# Designing a minibinder for FliW

The target is flagellar assembly factor FliW from Bacillales.

Target sequence: MKIQSTILGQVEASESEILTFEKGLPGFENENNFILLSIEGNEVYQILQSIHSKEIGFVTANPYLFTSDYTFHLDESTVETLNIESEEDIIALAIVTVKEPFNTSTVNLKAPVIINTTSKKAKQCILENTDYPIRYAIDAQLQKDKG

Starting binder sequence: MRVEEDEEGRWAEVEVTDDVEIIVWIEKDDDGELRIWAQVNGLLKVGSSVEDILDWIERAMNSFLEEYEEDNPEIREAYREALRRIREALREAQ

Predicted structure:
Amino acid sequence: MKIQSTILGQVEASESEILTFEKGLPGFENENNFILLSIEGNEVYQILQSIHSKEIGFVTANPYLFTSDYTFHLDESTVETLNIESEEDIIALAIVTVKEPFNTSTVNLKAPVIINTTSKKAKQCILENTDYPIRYAIDAQLQKDKG
Amino acid sequence: MRVEEDEEGRWAEVEVTDDVEIIVWIEKDDDGELRIWAQVNGLLKVGSSVEDILDWIERAMNSFLEEYEEDNPEIREAYREALRRIREALREAQ
């Protein structure tokens, strides 16, 4: 199928990869179908793109790339909503707050998008019992290496 | 709240709390039409209608506040001040 994205233009994607957000996302409660689109030449960031609205898309990244000890606990309601039967089916994506220049951007480690790769259901979850920040600098690892 | 302005546009960043962040970028295109980029905790809405953007910011903020399930007057106070400041910045851009 062909997906229209204001960020990526026209992209071809498989219908089997459509993610269902039953209640949408905060502020986008009527947007229920998204897909992860790769960015050519970029292994770190992806676009979580609405199927229905080309102007609705978010930059995401694997939070493990920013903190290797990233871990979380899902409450029972989230497990039921996402139909989670195995931890192996779960991935987390961190939403990126994009800034100019891009290297000043931050990732939201506190409220990841949780995806069940088997059921294709997803939800943004707030990790209430963690010290993870909403604003984690994307260049924080570079600062550690240099300083 | 931080507000910056350059020749390409106006940038307003509001750190509401450790749990809520709002960023608004305001520019005008070559036709003089507003283009507003609003982010709430990284979720992004782009549009040219100030009222639609403000409505969206309020809805996104309310959704995040509901997720906490706790009465948090500090967050509510910061939320209202942030909306007031963003409304002022958007009004000045028109």

All structures and binding outcomes here are computed predictions, not measurements.

## The binder's sheet and loops

Problem: The starting design is the first template. Its Asp6 has no lasting target contact, while Asp19 forms a salt bridge with FliW Lys110. How does Asp6Ile with Asp19Tyr look for binding?

Solution: Promising: predicted binding improves, and this candidate becomes the template. Tyr19 rests against Lys110, while Ile6 makes no stable contact. The ring may suit the lysine's hydrocarbon stem, but neither mutation is tested alone.

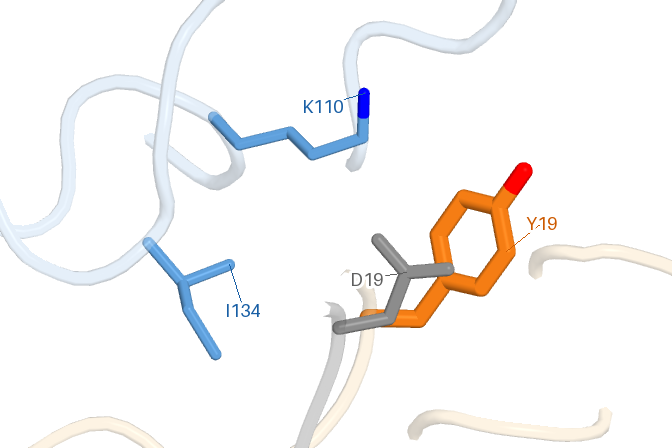
Asp19Tyr, with the old side chain in gray, the new in orange, and FliW Lys110 and Ile134 in blue. Throughout, dashed lines are the polar contacts of just the one model drawn; the text goes by what most predictions agree on, which may be fewer bonds.

Problem: Binder Leu44, on strand 5, grazes FliW Phe28 and Phe58. Is it true, as a colleague thinks, that Leu44Met weakens binding?

Solution: No, predicted binding is comparable, and the template stays. Methionine brushes the same two rings, so the two hydrophobic side chains seem interchangeable here.

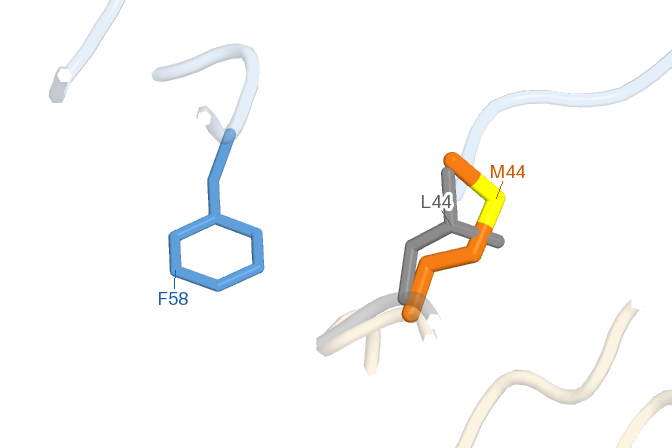
Leu44Met beside FliW Phe58.

Problem: Binder Glu21 lies against FliW Arg135 in a salt bridge, and binder Glu69 just reaches FliW Glu128. What's the likely effect of Glu21Asp with Glu69Gln?

Solution: Likely a loss in predicted binding, so both are dropped. Asp21 keeps the salt bridge, while Gln69 has no lasting contact. The shorter acid may meet the arginine less comfortably, but the contacts do not settle the cause.

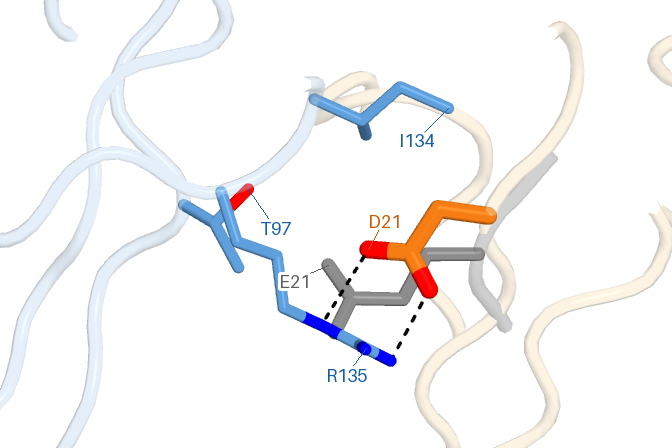
Glu21Asp with FliW Thr97, Ile134 and Arg135.

## The helix near FliW Ile126

Problem: Glu67, on the binder's first helix, leans against FliW Ile126. How does Glu67Met look?

Solution: Promising: modelled binding improves, and Met67 joins the template. It contacts both Gln124 and Ile126 of FliW, and a flexible nonpolar chain probably suits that isoleucine better than a charge does. Elsewhere, binder Thr17 gains a backbone hydrogen bond to FliW Arg135 and binder Tyr19 meets FliW Ile134, although binder Arg59 loses its bonds to FliW Gly27 and Glu29.

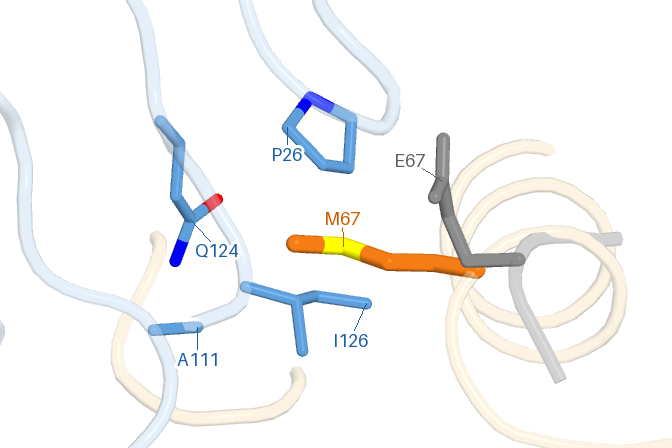
Glu67Met with FliW Pro26, Ala111, Gln124 and Ile126, the old binder overlaid on the new pose.

Problem: Binder Thr17 bonds through its backbone to FliW Arg135, and binder Met67 touches FliW Gln124 and Ile126. A colleague expects Thr17Asp with Met67Asn to bind more poorly than the template. Is that so?

Solution: Yes, predicted binding falls, and neither is kept. Asp17 loses the hydrogen bond, and Asn67 retains only Ile126. A short polar amide plausibly covers this patch less well, though either mutation could be responsible.

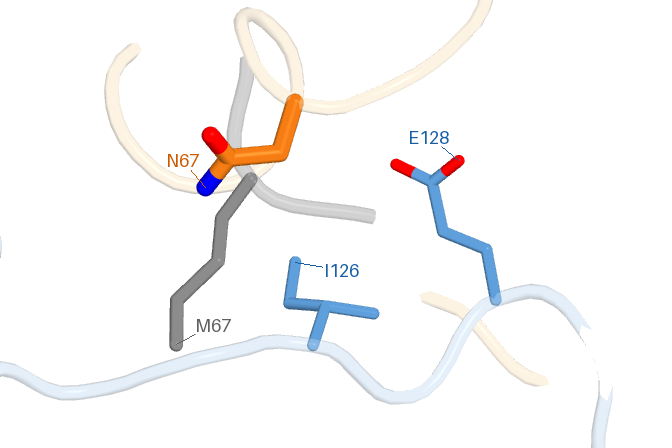
Met67Asn with FliW Ile126 and Glu128, the old binder overlaid on the new pose.

## Around FliW Pro26, Phe28 and Phe58

Problem: Binder Leu43, on strand 5, nestles against FliW Pro26, Phe58 and Ile95. Binder Ser63 touches that proline and hydrogen-bonds to FliW Glu29. What's the likely effect of Leu43Tyr with Ser63Asn?

Solution: A loss in binding is predicted, so the template stands. Tyr43 adds FliW Leu25 and a hydrogen bond to Gln124, and Asn63 adds one to the target's Gly27 backbone. However, binder Val46 loses its backbone pairing with FliW Glu55. The bulky ring may displace strand 5, at a cost the new bonds do not repay.

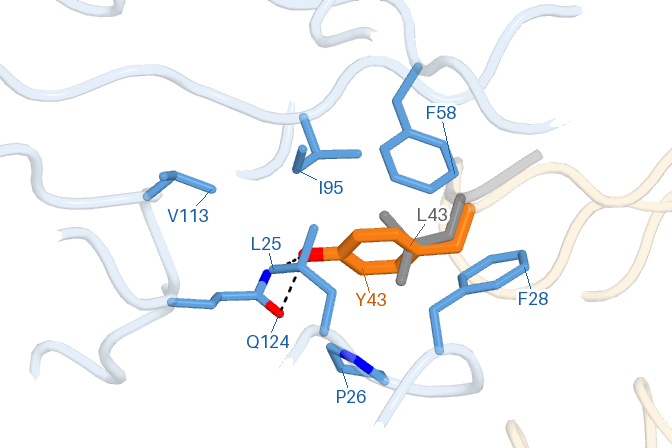
Leu43Tyr among FliW Leu25, Pro26, Phe28, Phe58, Ile95 and Gln124.

Problem: Binder Leu43 contacts FliW Pro26, Phe58 and Ile95, and its neighbor Leu44 lies against FliW Gly57. How does Leu43Ile with Leu44Met look?

Solution: Promising: computed binding improves, and both are carried forward. Ile43 meets FliW Phe28 and Phe58, and Met44 also rests on Phe58. Since Leu44Met alone made little difference earlier, the gain probably reflects how isoleucine fits the two rings, perhaps with help from methionine.

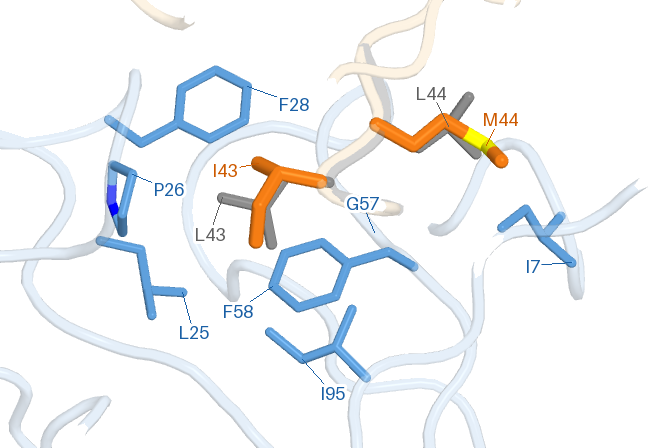
Leu43Ile and Leu44Met with FliW Pro26, Phe28, Gly57, Phe58 and Ile95.

Problem: Binder Ser63 now touches FliW Pro26 and hydrogen-bonds to the target's Glu29 and Gly27 backbone. Is a colleague correct that Ser63Ala weakens binding?

Solution: No, modelled binding is comparable, and the template keeps serine. Ala63 gives up the hydrogen bonds but still touches Pro26. Those bonds may add little, perhaps because water can satisfy the same groups.

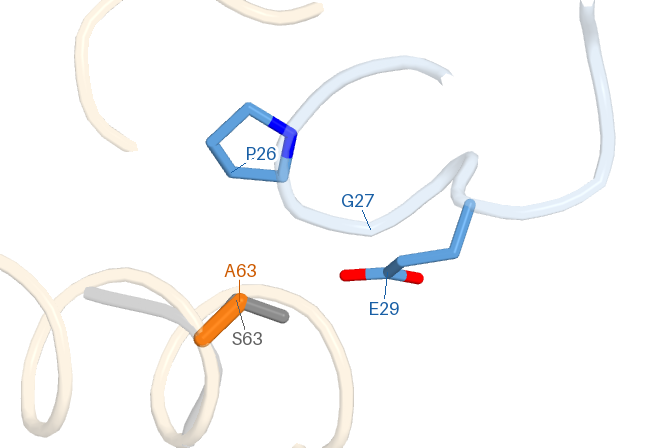
Ser63Ala beside FliW Pro26, Gly27 and Glu29.

## Binder strands 4 and 5

Problem: Binder Trp37 covers FliW Thr6 and Ile7, and binder Met44 rests on FliW Phe58. What's the likely effect of Trp37Ser with Met44Leu?

Solution: Likely a large loss in predicted binding, and the candidate is discarded. Leu44 still reaches Phe58, but Ser37 makes no lasting contact. Leucine and methionine performed alike earlier, so removal of the broad tryptophan ring is the likelier cause.

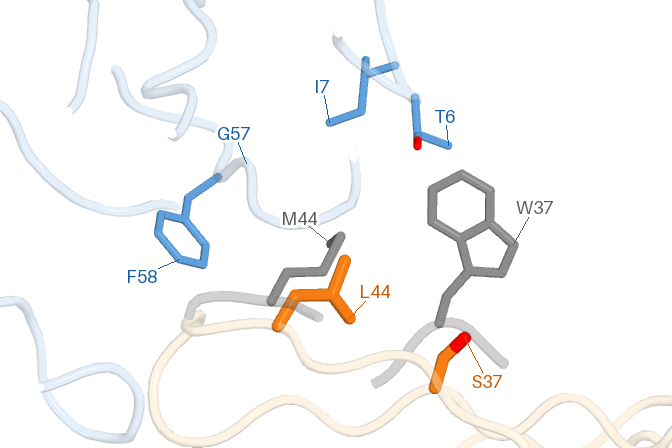
Trp37Ser and Met44Leu with FliW Thr6, Ile7, Gly57 and Phe58.

Problem: Binder Asn41 skims FliW Ile95 and Thr97, while binder Ile43 sits against FliW Phe28 and Phe58. How does Asn41Gln with Ile43Lys look?

Solution: Very poor; predicted binding deteriorates sharply, and neither is kept. Gln41 makes only glancing contacts. Lys43 touches more of the hydrophobic patch and hydrogen-bonds to FliW Gln124 and the Pro26 backbone. Burying its charge probably costs more than those bonds return, though Gln41 may contribute.

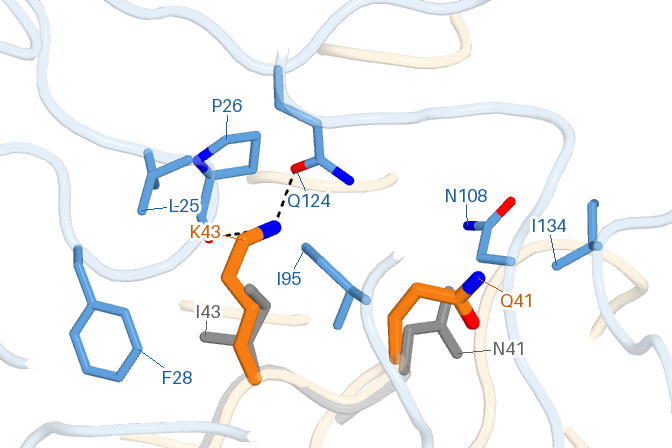
Asn41Gln and Ile43Lys with FliW Pro26, Phe28, Ile95, Asn108 and Gln124.

Problem: Binder Gln39 touches FliW Val98 and hydrogen-bonds to its backbone. Binder Val46 contacts FliW Thr6 and Glu55, pairing backbones with the latter. Does Gln39Leu with Val46Asn bind more poorly, as a colleague suspects?

Solution: Yes, computed binding is weaker, so the template stays. Leu39 touches FliW Thr97 and Val98, but its side chain cannot hydrogen-bond. Asn46 keeps valine's contacts and adds a bond to the Glu55 backbone. The lost glutamine bond, or asparagine's lower preference for strands, could explain the decline.

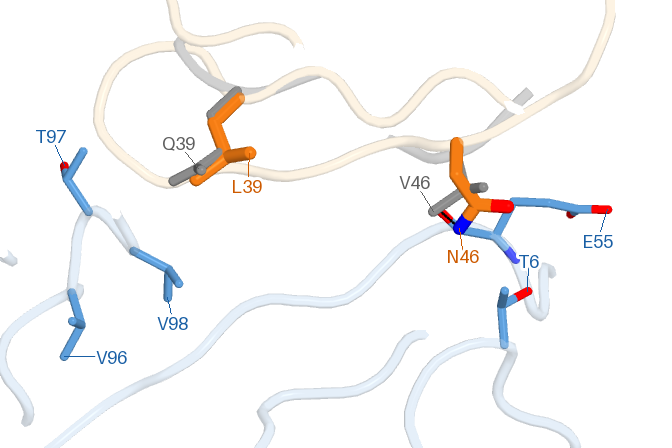
Gln39Leu and Val46Asn with FliW Thr6, Glu55, Thr97 and Val98.

## Beside FliW Lys99

Problem: Binder Ile23, on strand 3, lies against FliW Lys99. What's the likely effect of Ile23Leu?

Solution: Likely a loss in modelled binding, so isoleucine stays. Leu23 keeps Lys99 and adds FliW Thr97, while binder Ser63 loses its bond to FliW Gly27. These contacts explain little; isoleucine's branching near the backbone may simply support the strand better.

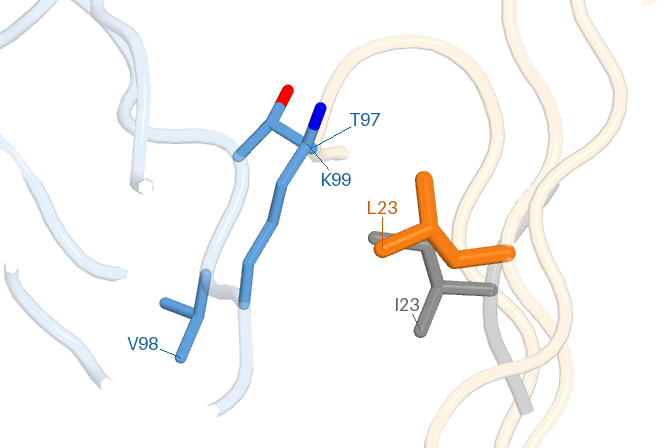
Ile23Leu beside FliW Thr97, Val98 and Lys99.

Problem: Binder Ile23 touches FliW Lys99, and binder Lys45 lies along FliW Phe28. How does Ile23Leu look when combined with Lys45His?

Solution: Poor; predicted binding deteriorates, and both are dropped. Leu23 again adds FliW Thr97 and His45 keeps Phe28, but binder Val46 loses its backbone pairing with FliW Glu55. Because Ile23Leu is unfavorable alone, histidine's own effect remains unclear.

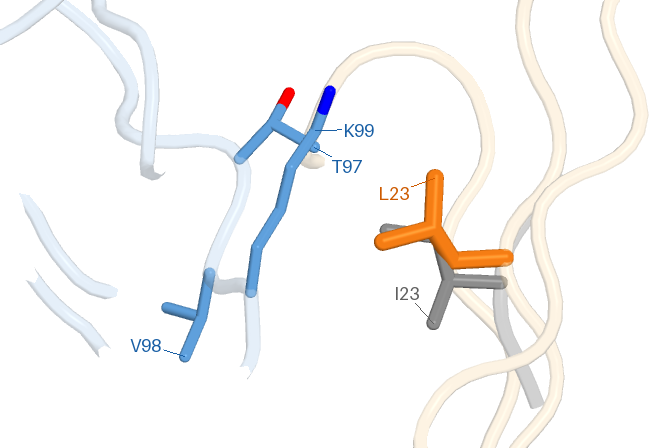
Ile23Leu in the double mutant, with FliW Thr97, Val98 and Lys99.

## FliW's hydrophobic patches and Arg135

Problem: Binder Ile43 contacts FliW Phe28 and Phe58, and binder Met67 contacts FliW Gln124 and Ile126. A colleague thinks Ile43Val with Met67Tyr binds more poorly. Do you agree?

Solution: Yes, predicted binding is far weaker, and the template is unchanged. Val43 still meets both rings, whereas Tyr67 loses Ile126 and only grazes Gln124. A rigid ring may not fit where methionine does, and the smaller valine may fill its site less completely.

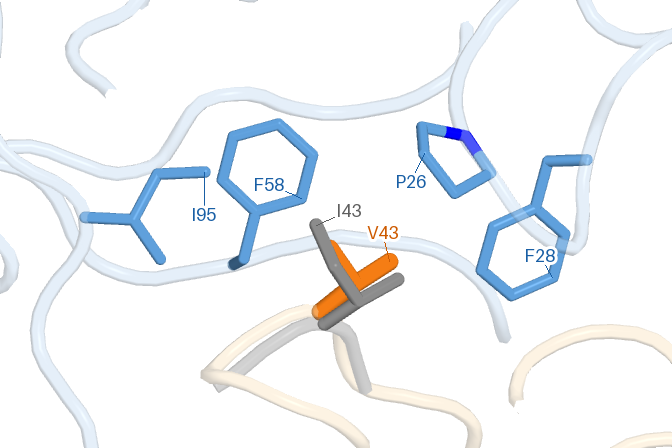
Ile43Val among FliW Pro26, Phe28, Phe58 and Ile95.

Problem: Binder Val20 makes a backbone hydrogen bond to FliW Arg135, and binder Met44 touches FliW Phe58. What's the likely effect of Val20Ile with Met44Leu?

Solution: A loss in binding is expected, so neither is adopted. Leu44 contacts FliW Gly57 and Phe58, while Ile20 loses the hydrogen bond and merely brushes Arg135. Given the earlier tolerance at position 44, a backbone shift at position 20 seems the likelier cause.

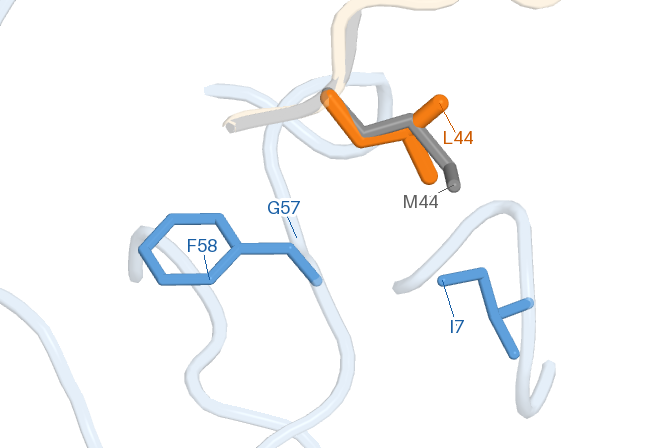
Met44Leu with FliW Ile7, Gly57 and Phe58.

Problem: Binder Glu15 lightly touches FliW Arg135, and binder Tyr19 rests on FliW Ile134. How does Glu15Met with Tyr19Lys look?

Solution: Poor; computed binding deteriorates, and the template is retained. Met15 lies against Arg135 and Lys19 keeps Ile134, but binder Thr17 loses its backbone bond to Arg135. Removing an acid and adding a base near this arginine may be unfavorable, though the two effects cannot be separated.

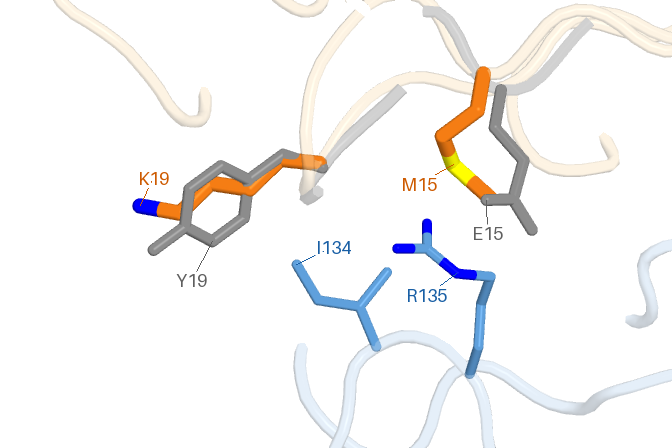
Glu15Met and Tyr19Lys beside FliW Ile134 and Arg135.

## The whole interface

The best design carries Asp6Ile, Asp19Tyr, Leu43Ile, Leu44Met and Glu67Met. Its predicted binding is far better than that of the starting design, and its interface is modelled with confidence.

Final binder sequence: MRVEEIEEGRWAEVEVTDYVEIIVWIEKDDDGELRIWAQVNGIMKVGSSVEDILDWIERAMNSFLEMYEEDNPEIREAYREALRRIREALREAQ

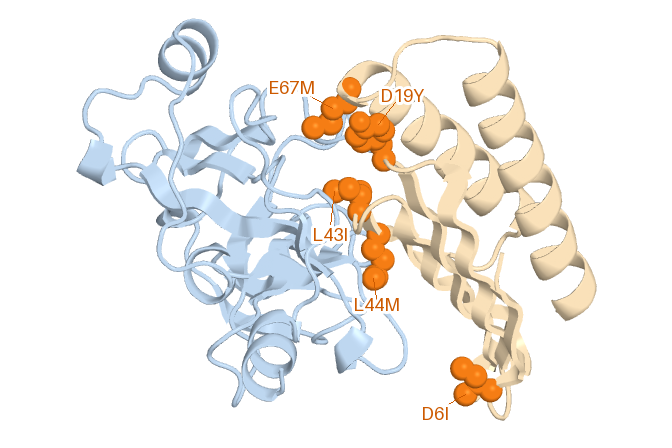
The final complex, with FliW in pale blue, the binder in pale orange, and side chains that differ from the start as orange spheres.

The predictions favor well-fitted hydrophobic side chains on the binder: isoleucine at 43 against FliW Phe28 and Phe58, methionine or perhaps leucine at 44, methionine at 67 against FliW Gln124 and Ile126, and tryptophan at 37 over FliW Thr6 and Ile7. They also favor isoleucine at 23 beside FliW Lys99 and tyrosine at 19 beside FliW Ile134.

Among polar contacts, the favored binder keeps Glu13 and Glu21 facing the target's Lys99 and Arg135 region, Gln39 bonded to FliW Val98, and the backbone bonds of its own Thr17, Val20 and Val46. The hydrogen bonds of binder Ser63 appear dispensable.

The predictions disfavor leucine at binder position 23. With less certainty, because these mutations come in pairs, they also disfavor lysine, tyrosine or valine at 43, asparagine or tyrosine at 67, serine at 37, and a shorter acid at 21.